# Interface replacements in a minibinder against phage lambda tail completion protein Z

Target, tail completion protein Z of Escherichia phage lambda: MAIKGLEQAVENLSRISKTAVPGAAAMAINRVASSAISQSASQVARETKVRRKLVKERARLKRATVKNPQARIKVNRGDLPVIKLGNARVVLSRRRRRKKGQRSSLKGGGSVLVVGNRRIPGAFIQQLKNGRWHVMQRVAGKNRYPIDVVKIPMAVPLTTAFKQNIERIRRERLPKELGYALQHQLRMVIKR

Starting binder, 63 residues: SEEELDRINKRIERKFRKAGEKEAEDVFNEWIRSLAPFLLKGFRVEMEISKNGKYLYITFYIS

A model of the two together, with the target as the first chain:
Amino acid sequence: MAIKGLEQAVENLSRISKTAVPGAAAMAINRVASSAISQSASQVARETKVRRKLVKERARLKRATVKNPQARIKVNRGDLPVIKLGNARVVLSRRRRRKKGQRSSLKGGGSVLVVGNRRIPGAFIQQLKNGRWHVMQRVAGKNRYPIDVVKIPMAVPLTTAFKQNIERIRRERLPKELGYALQHQLRMVIKR
Amino acid sequence: SEEELDRINKRIERKFRKAGEKEAEDVFNEWIRSLAPFLLKGFRVEMEISKNGKYLYITFYIS
């Protein structure tokens, strides 16, 4: 059976290759792209102390296909509002020892906001005009400066992680993924 | 390039025509070993940050 399929394939070798190669490319590309997302999400989660699910959601994959053997990842680089870490609450801090000569005060009169695994002295929860609640912080001291939404910068960690992980996966995994994909696709097309 | 792919396929075709039944599997494996480096050499990754800086786009393809 396999020998008969292979003998017939000799007469159609260019046709088989033209069909199998885009499929193998798509298969290998999709595996590299998926691995890049998985490894980068884990890396950024560790670096930012943001749970992996929240990091991974920022990356959307459009998969390669046989007809279009091109994959694309769209990564949201935007800052992450800390309210999204969940369970934000204000905790009254215990008395803090003031160092000699150091002038400091916490916004909120010695309170600390806890959200996820973060503690943010002087932050508070406020409802904005759009009806959404956010963790807020004054920007600069006790003057009438603006208050801002407290956010986690994500652009540099995400961009750096994807660059690093794609280069490593390309070097370490891609050759084997191509060989596997070619074997799979060539055998599938020959059986037909 | 398409010319390089054609050269690989023609070389493998000639080997298949000379091969007996016992040798065909070895030629098939040689086909894979010839195609894989060709595809690897064409593998491209392009990265682009959107104009407003909000998105990173990563495109994978084989040219």

The site has a helical part and a strand part. The binder's two helices lie against target residues that include Leu6, Val10, Leu13, Leu178, Leu182 and Leu186. The second of its two strands pairs with the target strand running from Ala71 to Asn76, placing side chains against target Ile29, Phe162 and Ile166.

Every structure and outcome here is computed, and none rests on a binding measurement. Each mutant is made from, and compared with, the best design so far, called the template.

## The helical face

Predicted affinity for the E13I, F16I, A24F mutant stays about the same. Binder Phe24 reaches beyond target Leu6 to Ala9 and Ile190, and binder Ile13 meets target Ser14. However, binder Ile16 lacks the phenylalanine's contact with target Leu13. The gains and losses may cancel, and the starting design remains the template.

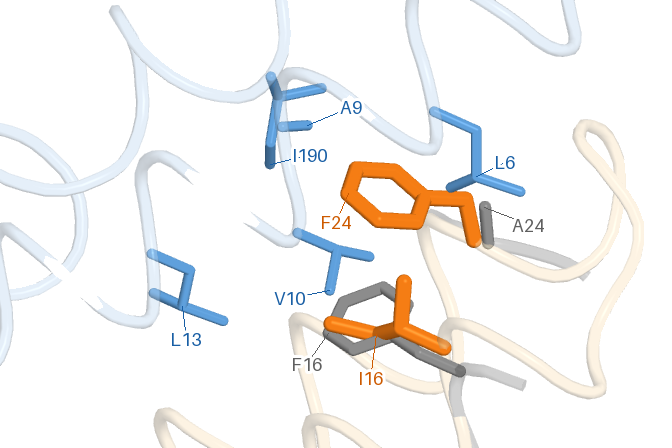
F16I and A24F near target Leu6, Ala9, Val10, Leu13 and Ile190, with old side chains gray, new ones orange and target residues blue. Here and below, any dashes link polar atoms that lie close in one sampled model; only those that persist from model to model count as bonds in the text.

With E13I, R17M and I32W on the binder, predicted binding is flat against the template, which is kept. Binder Trp32 trades target Gln183 for Leu178, Gly179 and Leu182, while Ile13 settles on target Leu13 and Met17 stays on target Val10. Binder Phe16 leaves target Leu6 and Val10, so the packing appears to be redistributed without net benefit.

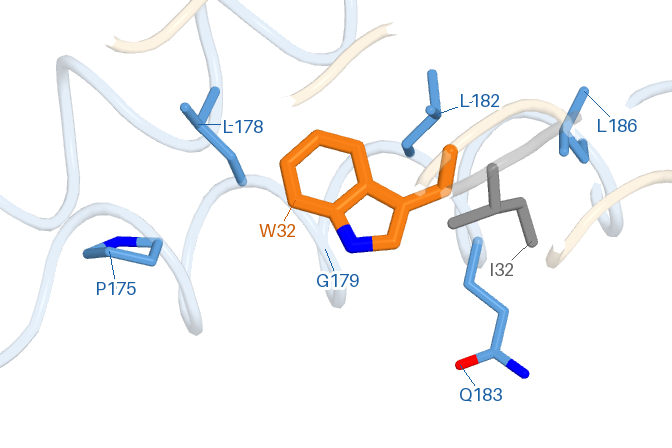
I32W near target Leu178, Gly179, Leu182 and Gln183.

Grafting W31Y onto the template leaves its modelled grip on the target essentially unchanged, and the replacement is not adopted. The smaller ring gives up target Ile16 but still covers Leu13 and Leu186, suggesting that either aromatic residue can serve this patch.

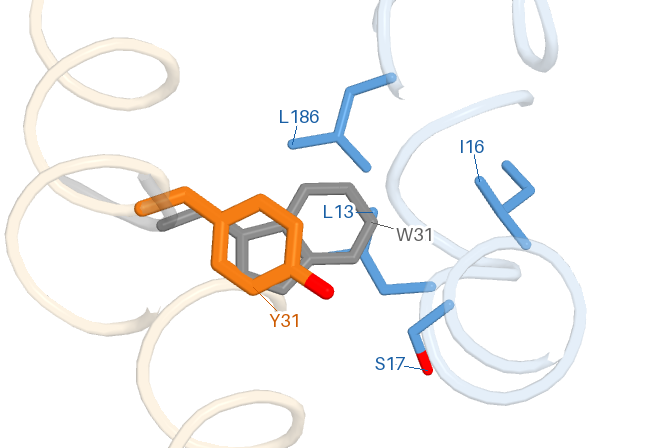
W31Y beside target Leu13, Ile16, Ser17 and Leu186.

## The paired strand

Predicted affinity for the Y55L mutant goes up slightly, and it becomes the template. Binder Tyr55 lies against target Lys74 and Asn76, whereas leucine touches only Lys74. Leucine can suit the aliphatic stem of a lysine, but the contacts do not explain the small gain.

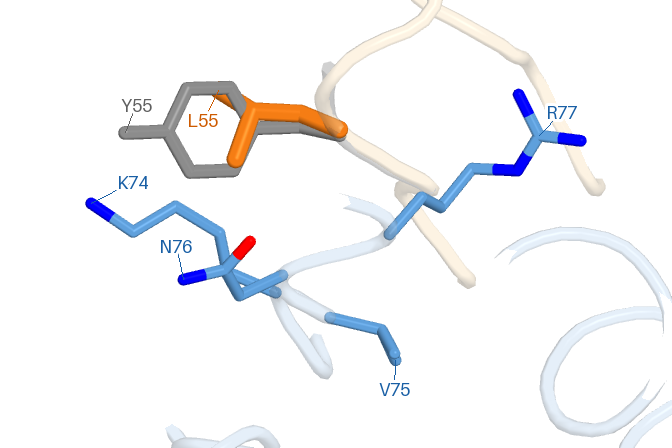
Y55L beside target Lys74 and Asn76.

With E25Q and I58N on the binder, predicted binding is far down, and the mutant is discarded. Binder Gln25 rests on target Ile3 and lacks the glutamate's salt bridge to target Arg187. Binder Ile58 sits against target Phe162 and Ile166, but asparagine leaves them and hydrogen-bonds to target Thr159. Its backbone partner moves from target Ile73 to Val75, a shift in strand register. A polar amide is plausibly a poor fit for that hydrophobic surface, although neither replacement is tested alone.

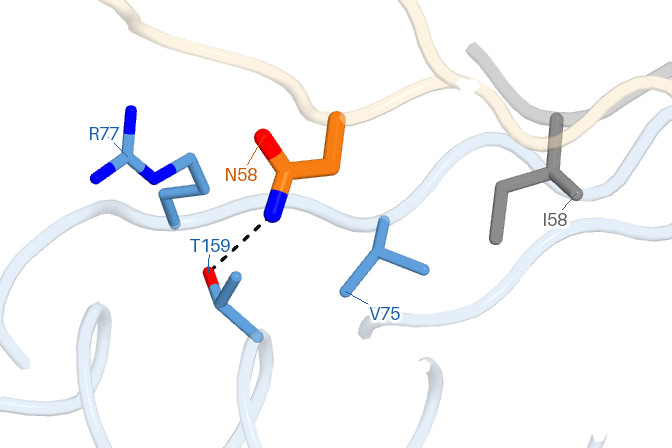
I58N near target Val75, Arg77 and Thr159, with the old binder laid onto the new pose.

## Helix 2 and its surroundings

Grafting L40E onto the template makes little difference to its predicted grip, so the template stands. Binder Leu40 contacts target Leu174, Pro175 and Leu178, and glutamate retains only Leu178. Tolerance of a charge suggests that this position lies at the exposed rim of the interface.

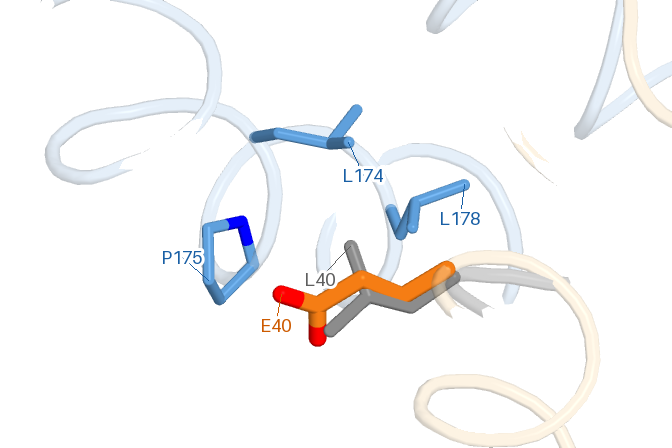
L40E beside target Leu174, Pro175 and Leu178.

Predicted affinity for the F28Y, M47Q mutant stays level, and neither replacement is kept. Binder Tyr28 holds target Leu186 and Ile190 while exchanging Arg187 for Leu13 and Ile16. Binder Gln47 only grazes target Lys163, where methionine makes fuller contact. The retained aromatic ring at binder position 28 may be why little changes.

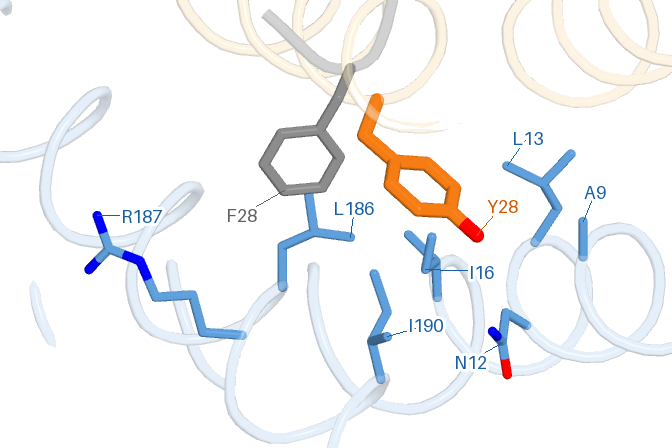
F28Y among target Leu13, Ile16, Leu186, Arg187 and Ile190.

With W31I, G53D and F60Y on the binder, predicted binding falls far below that of the template, which is retained. The mutant cannot be placed reliably on the target, so only the old contacts offer clues. Binder Trp31 covers target Leu13, Ile16 and Leu186, and the backbone of binder Gly53 bonds to target Arg77. Binder Phe60 sits among target Val32, Ala33, Ala71, Ile73 and Ile166. Losing an aromatic ring, restricting a glycine loop or burying a hydroxyl could each be costly.

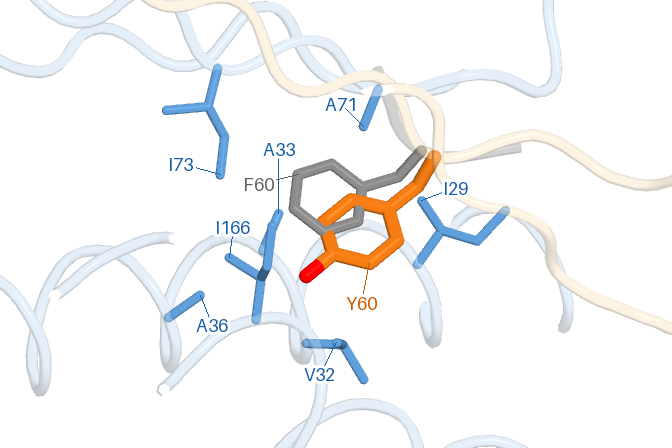
F60Y with target Ile29, Val32, Ala33, Ala71, Ile73 and Ile166.

Grafting A24L and W31Y onto the template improves its predicted grip, and both are carried forward. Binder Leu24 touches target Leu6 more lightly than alanine does, and Tyr31 again keeps target Leu13 and Leu186 while releasing Ile16. Elsewhere, binder Glu13 gains target Leu13 and binder Arg17 loses target Val10. These small shifts do not account for the gain. W31Y alone is neutral on the starting design, so the benefit may depend on the combination.

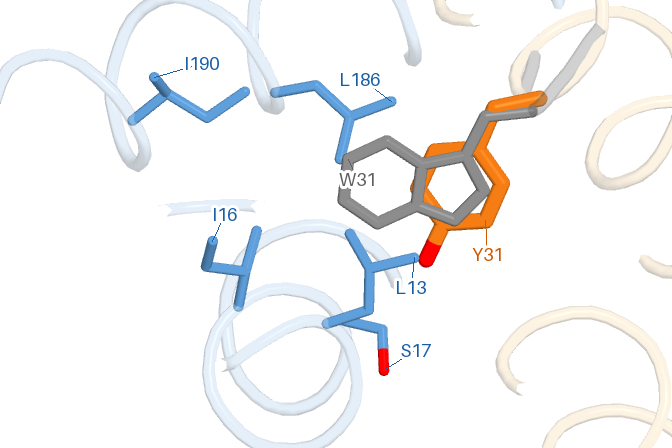
W31Y among target Leu13, Ile16, Leu186 and Ile190.

Predicted affinity for the L35W, I49L, I62V mutant goes down, and it is set aside. Binder Trp35 adds target Val21 to the contact with Leu182, and Leu49 stays on target Arg77. The shorter Val62 scarcely reaches target Ala25 and Ile29, against which isoleucine sits. Binder Phe28 also loses target Leu186. Thinner packing at the strand end and displacement by the tryptophan are both possible causes.

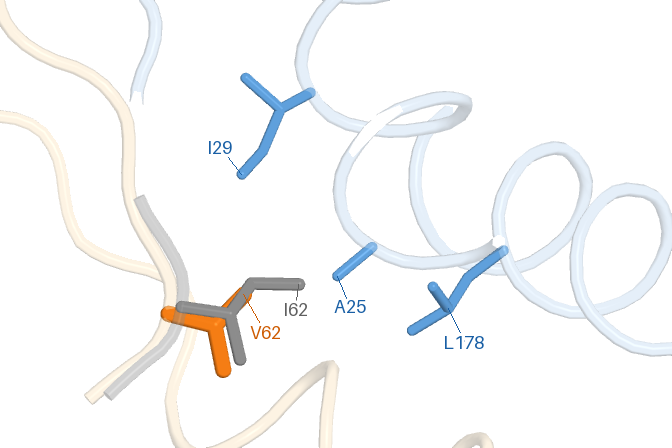
I62V near target Ala25, Ile29 and Leu178.

With L24A and A36V on the binder, computed binding is flat, and the template is unchanged. The restored Ala24 contacts target Leu6 and Glu7. Binder Val36 rests on target Pro175 and Leu178, where alanine only brushes the helix. Either binder Leu24 matters little by itself or the valine offsets its removal.

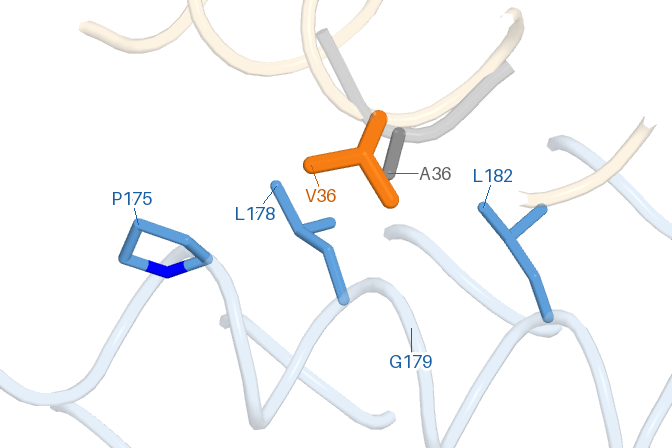
A36V facing target Pro175, Leu178, Gly179 and Leu182.

Grafting I12M, K22E and S34A onto the template leaves its expected grip about the same, and the mutant is not kept. Binder Met12 touches target Leu13 more lightly than isoleucine does. Binder positions 22 and 34 make no lasting target contact before or after, consistent with the neutral result.

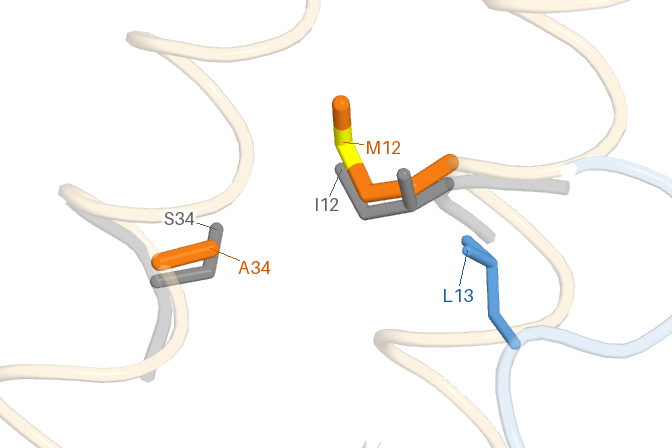
I12M and S34A, shown with target Leu13.

Predicted affinity for the Y31W reversion stays the same, so the template keeps tyrosine. Tryptophan adds target Ile16 and Ser17 to Leu13 and Leu186, while binder Ile12 and Glu13 lose target Leu13. The swap is neutral in both directions, so the larger ring has no evident advantage.

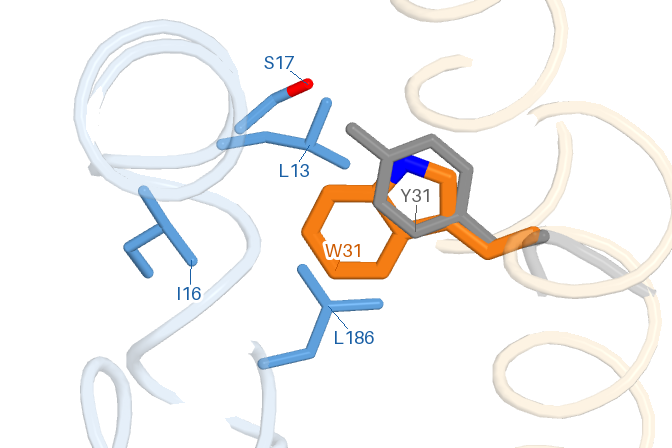
Y31W beside target Leu13, Ile16, Ser17 and Leu186.

## The strands and the end of helix 2

With A36W, F43E and L56V on the binder, predicted binding is down, and the template stands. Binder Trp36 spreads over target Pro175, Leu178 and Leu182 and hydrogen-bonds to the Pro175 backbone. Binder Glu43 forms a salt bridge with target Arg170 but loses the backbone bond to it and the contact with target Ile29. Binder Val56 stays paired with target Val75 but no longer reaches Thr159. The losses may outweigh the new contacts, or the tryptophan may be too bulky.

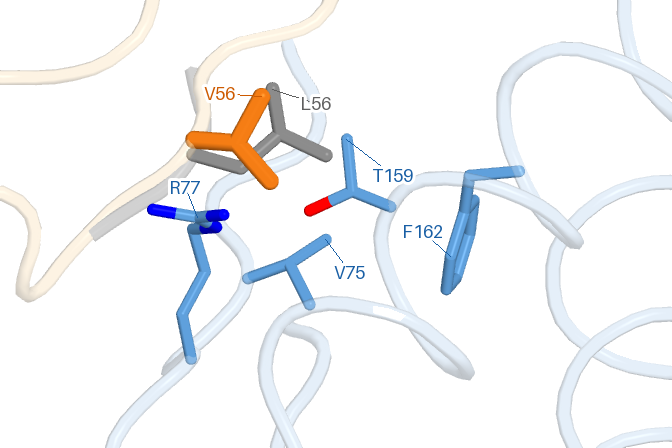
L56V near target Val75, Arg77, Thr159 and Phe162.

Grafting F43E and F60I onto the template leaves its modelled grip much as it is, and neither is adopted. Binder Glu43 again bridges to target Arg170. Binder Ile60 keeps the backbone bond to target Ala71 and contacts with Ile29 and Ala33, but loses Val32, Ile73 and Ile166. A smaller nonpolar residue thus seems tolerable here, although the salt bridge could be compensating. F43E also looks less likely to be the sole cause of the preceding loss.

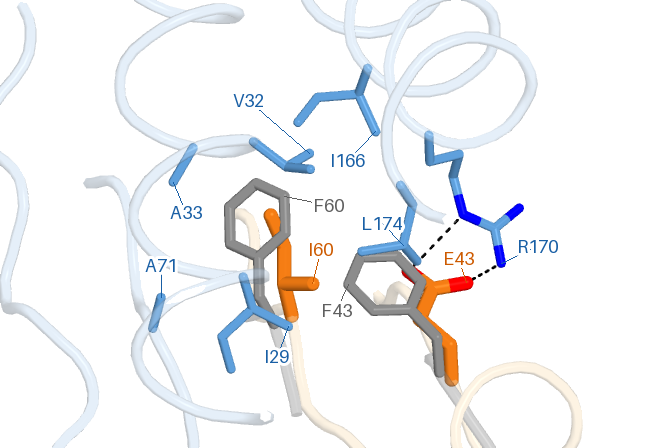
F60I and F43E with target Ile29, Ala33, Ala71, Arg170 and Leu174.

Predicted affinity for the L5H, L56Y, Y57T mutant goes down, and it is dropped. Binder His5 meets target Val21, whereas leucine only skims target Ser17. Binder Tyr56 keeps the same target partners, Val75, Arg77 and Thr159, and Thr57 contacts target Arg72 in place of Lys74. Binder Asn9 and Glu13 both lose target Leu13. Crowding at binder position 56 or loss of the ring at 57 could contribute, but the contacts single out neither.

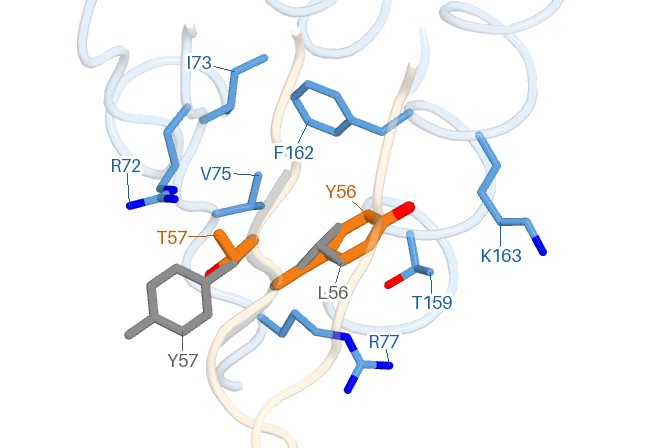
L56Y and Y57T near target Arg72, Val75, Arg77 and Thr159.

With I12M, P37E and L40E on the binder, predicted binding is up, and this mutant becomes the template. Binder Met12 loosens contact with target Leu13, Glu40 does likewise with target Leu174 and Leu178, and position 37 has no stable target partner in either form. Elsewhere, binder Leu35 gains target Val21 and binder Ile58 gains target Ile73. I12M and L40E both appear in neutral mutants, which makes P37E a candidate cause: removing a proline could regularize helix 2. No mutant isolates that effect.

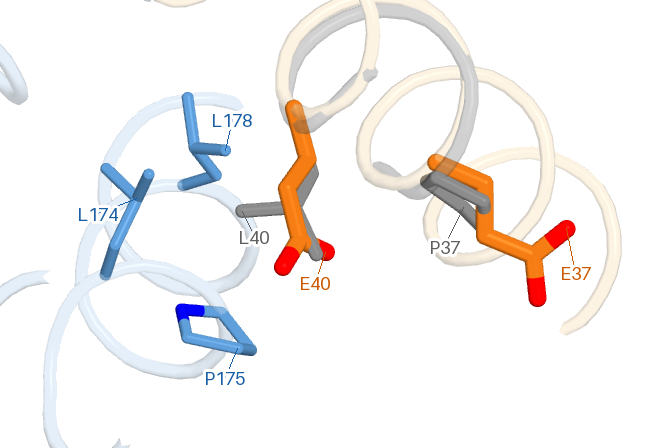
L40E and P37E, shown with target Leu174, Pro175 and Leu178.

Grafting A36W and I49K onto the template slightly loosens its predicted grip, and neither is kept. Binder Trp36 again extends from target Leu178 to Pro175 and Leu182, but binder Tyr31 loses target Leu186 and binder Ile32 loses target Gly179 and Gln183. Binder Lys49 preserves the contact with target Arg77 while bringing a positive charge close to it. Repulsion, displacement of the helix or both may be responsible.

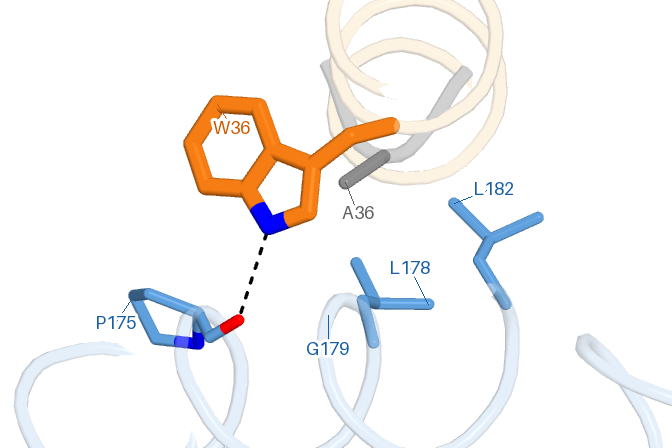
A36W facing target Pro175, Leu178, Gly179 and Leu182.

## The whole interface

The best design carries I12M, A24L, W31Y, P37E, L40E and Y55L. It is predicted to bind far better than the starting binder, with a confidently modelled interface.

Final binder: SEEELDRINKRMERKFRKAGEKELEDVFNEYIRSLAEFLEKGFRVEMEISKNGKLLYITFYIS

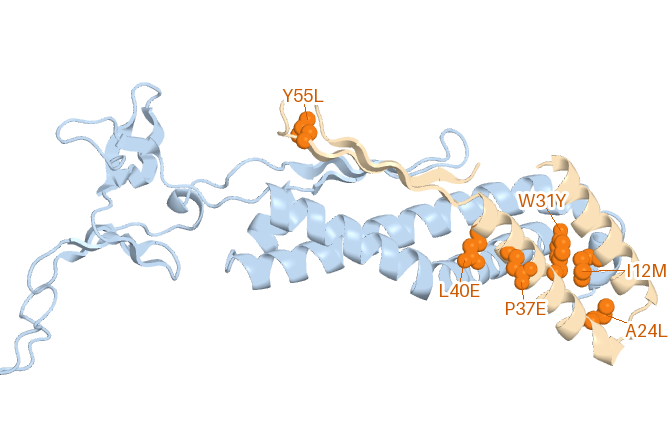
The whole final complex, with the target pale blue, the binder pale orange and side chains that differ from the start as orange spheres.

The predictions favor a binder strand whose residues 56, 58 and 60 pair through the backbone with target Val75, Ile73 and Ala71. Its side chains on the packing face are nonpolar: Leu56 against target Thr159, Ile58 against target Phe162 and Ile166, Phe60 near target Ala33, and Ile62 against target Ala25 and Ile29. Isoleucine is tolerated at binder position 60 alongside F43E, and leucine is slightly preferred to tyrosine at 55.

On the helical side, the favored design covers target Val10, Leu13 and Leu186 with aromatic residues at binder positions 16, 28 and 31, where position 31 accepts tyrosine or tryptophan. Binder Leu35 and Leu39 supply aliphatic contacts to target Val21 and Leu182, while binder positions 37 and 40 accommodate glutamate.

The features to avoid are inferred from mutants with several replacements. They include polar groups at binder positions 58 and 60, a change of size at 56, a shorter side chain at 62, tryptophan at 35 or 36, and a positive charge beside target Arg77. Larger side chains and additional contacts do not by themselves raise predicted affinity.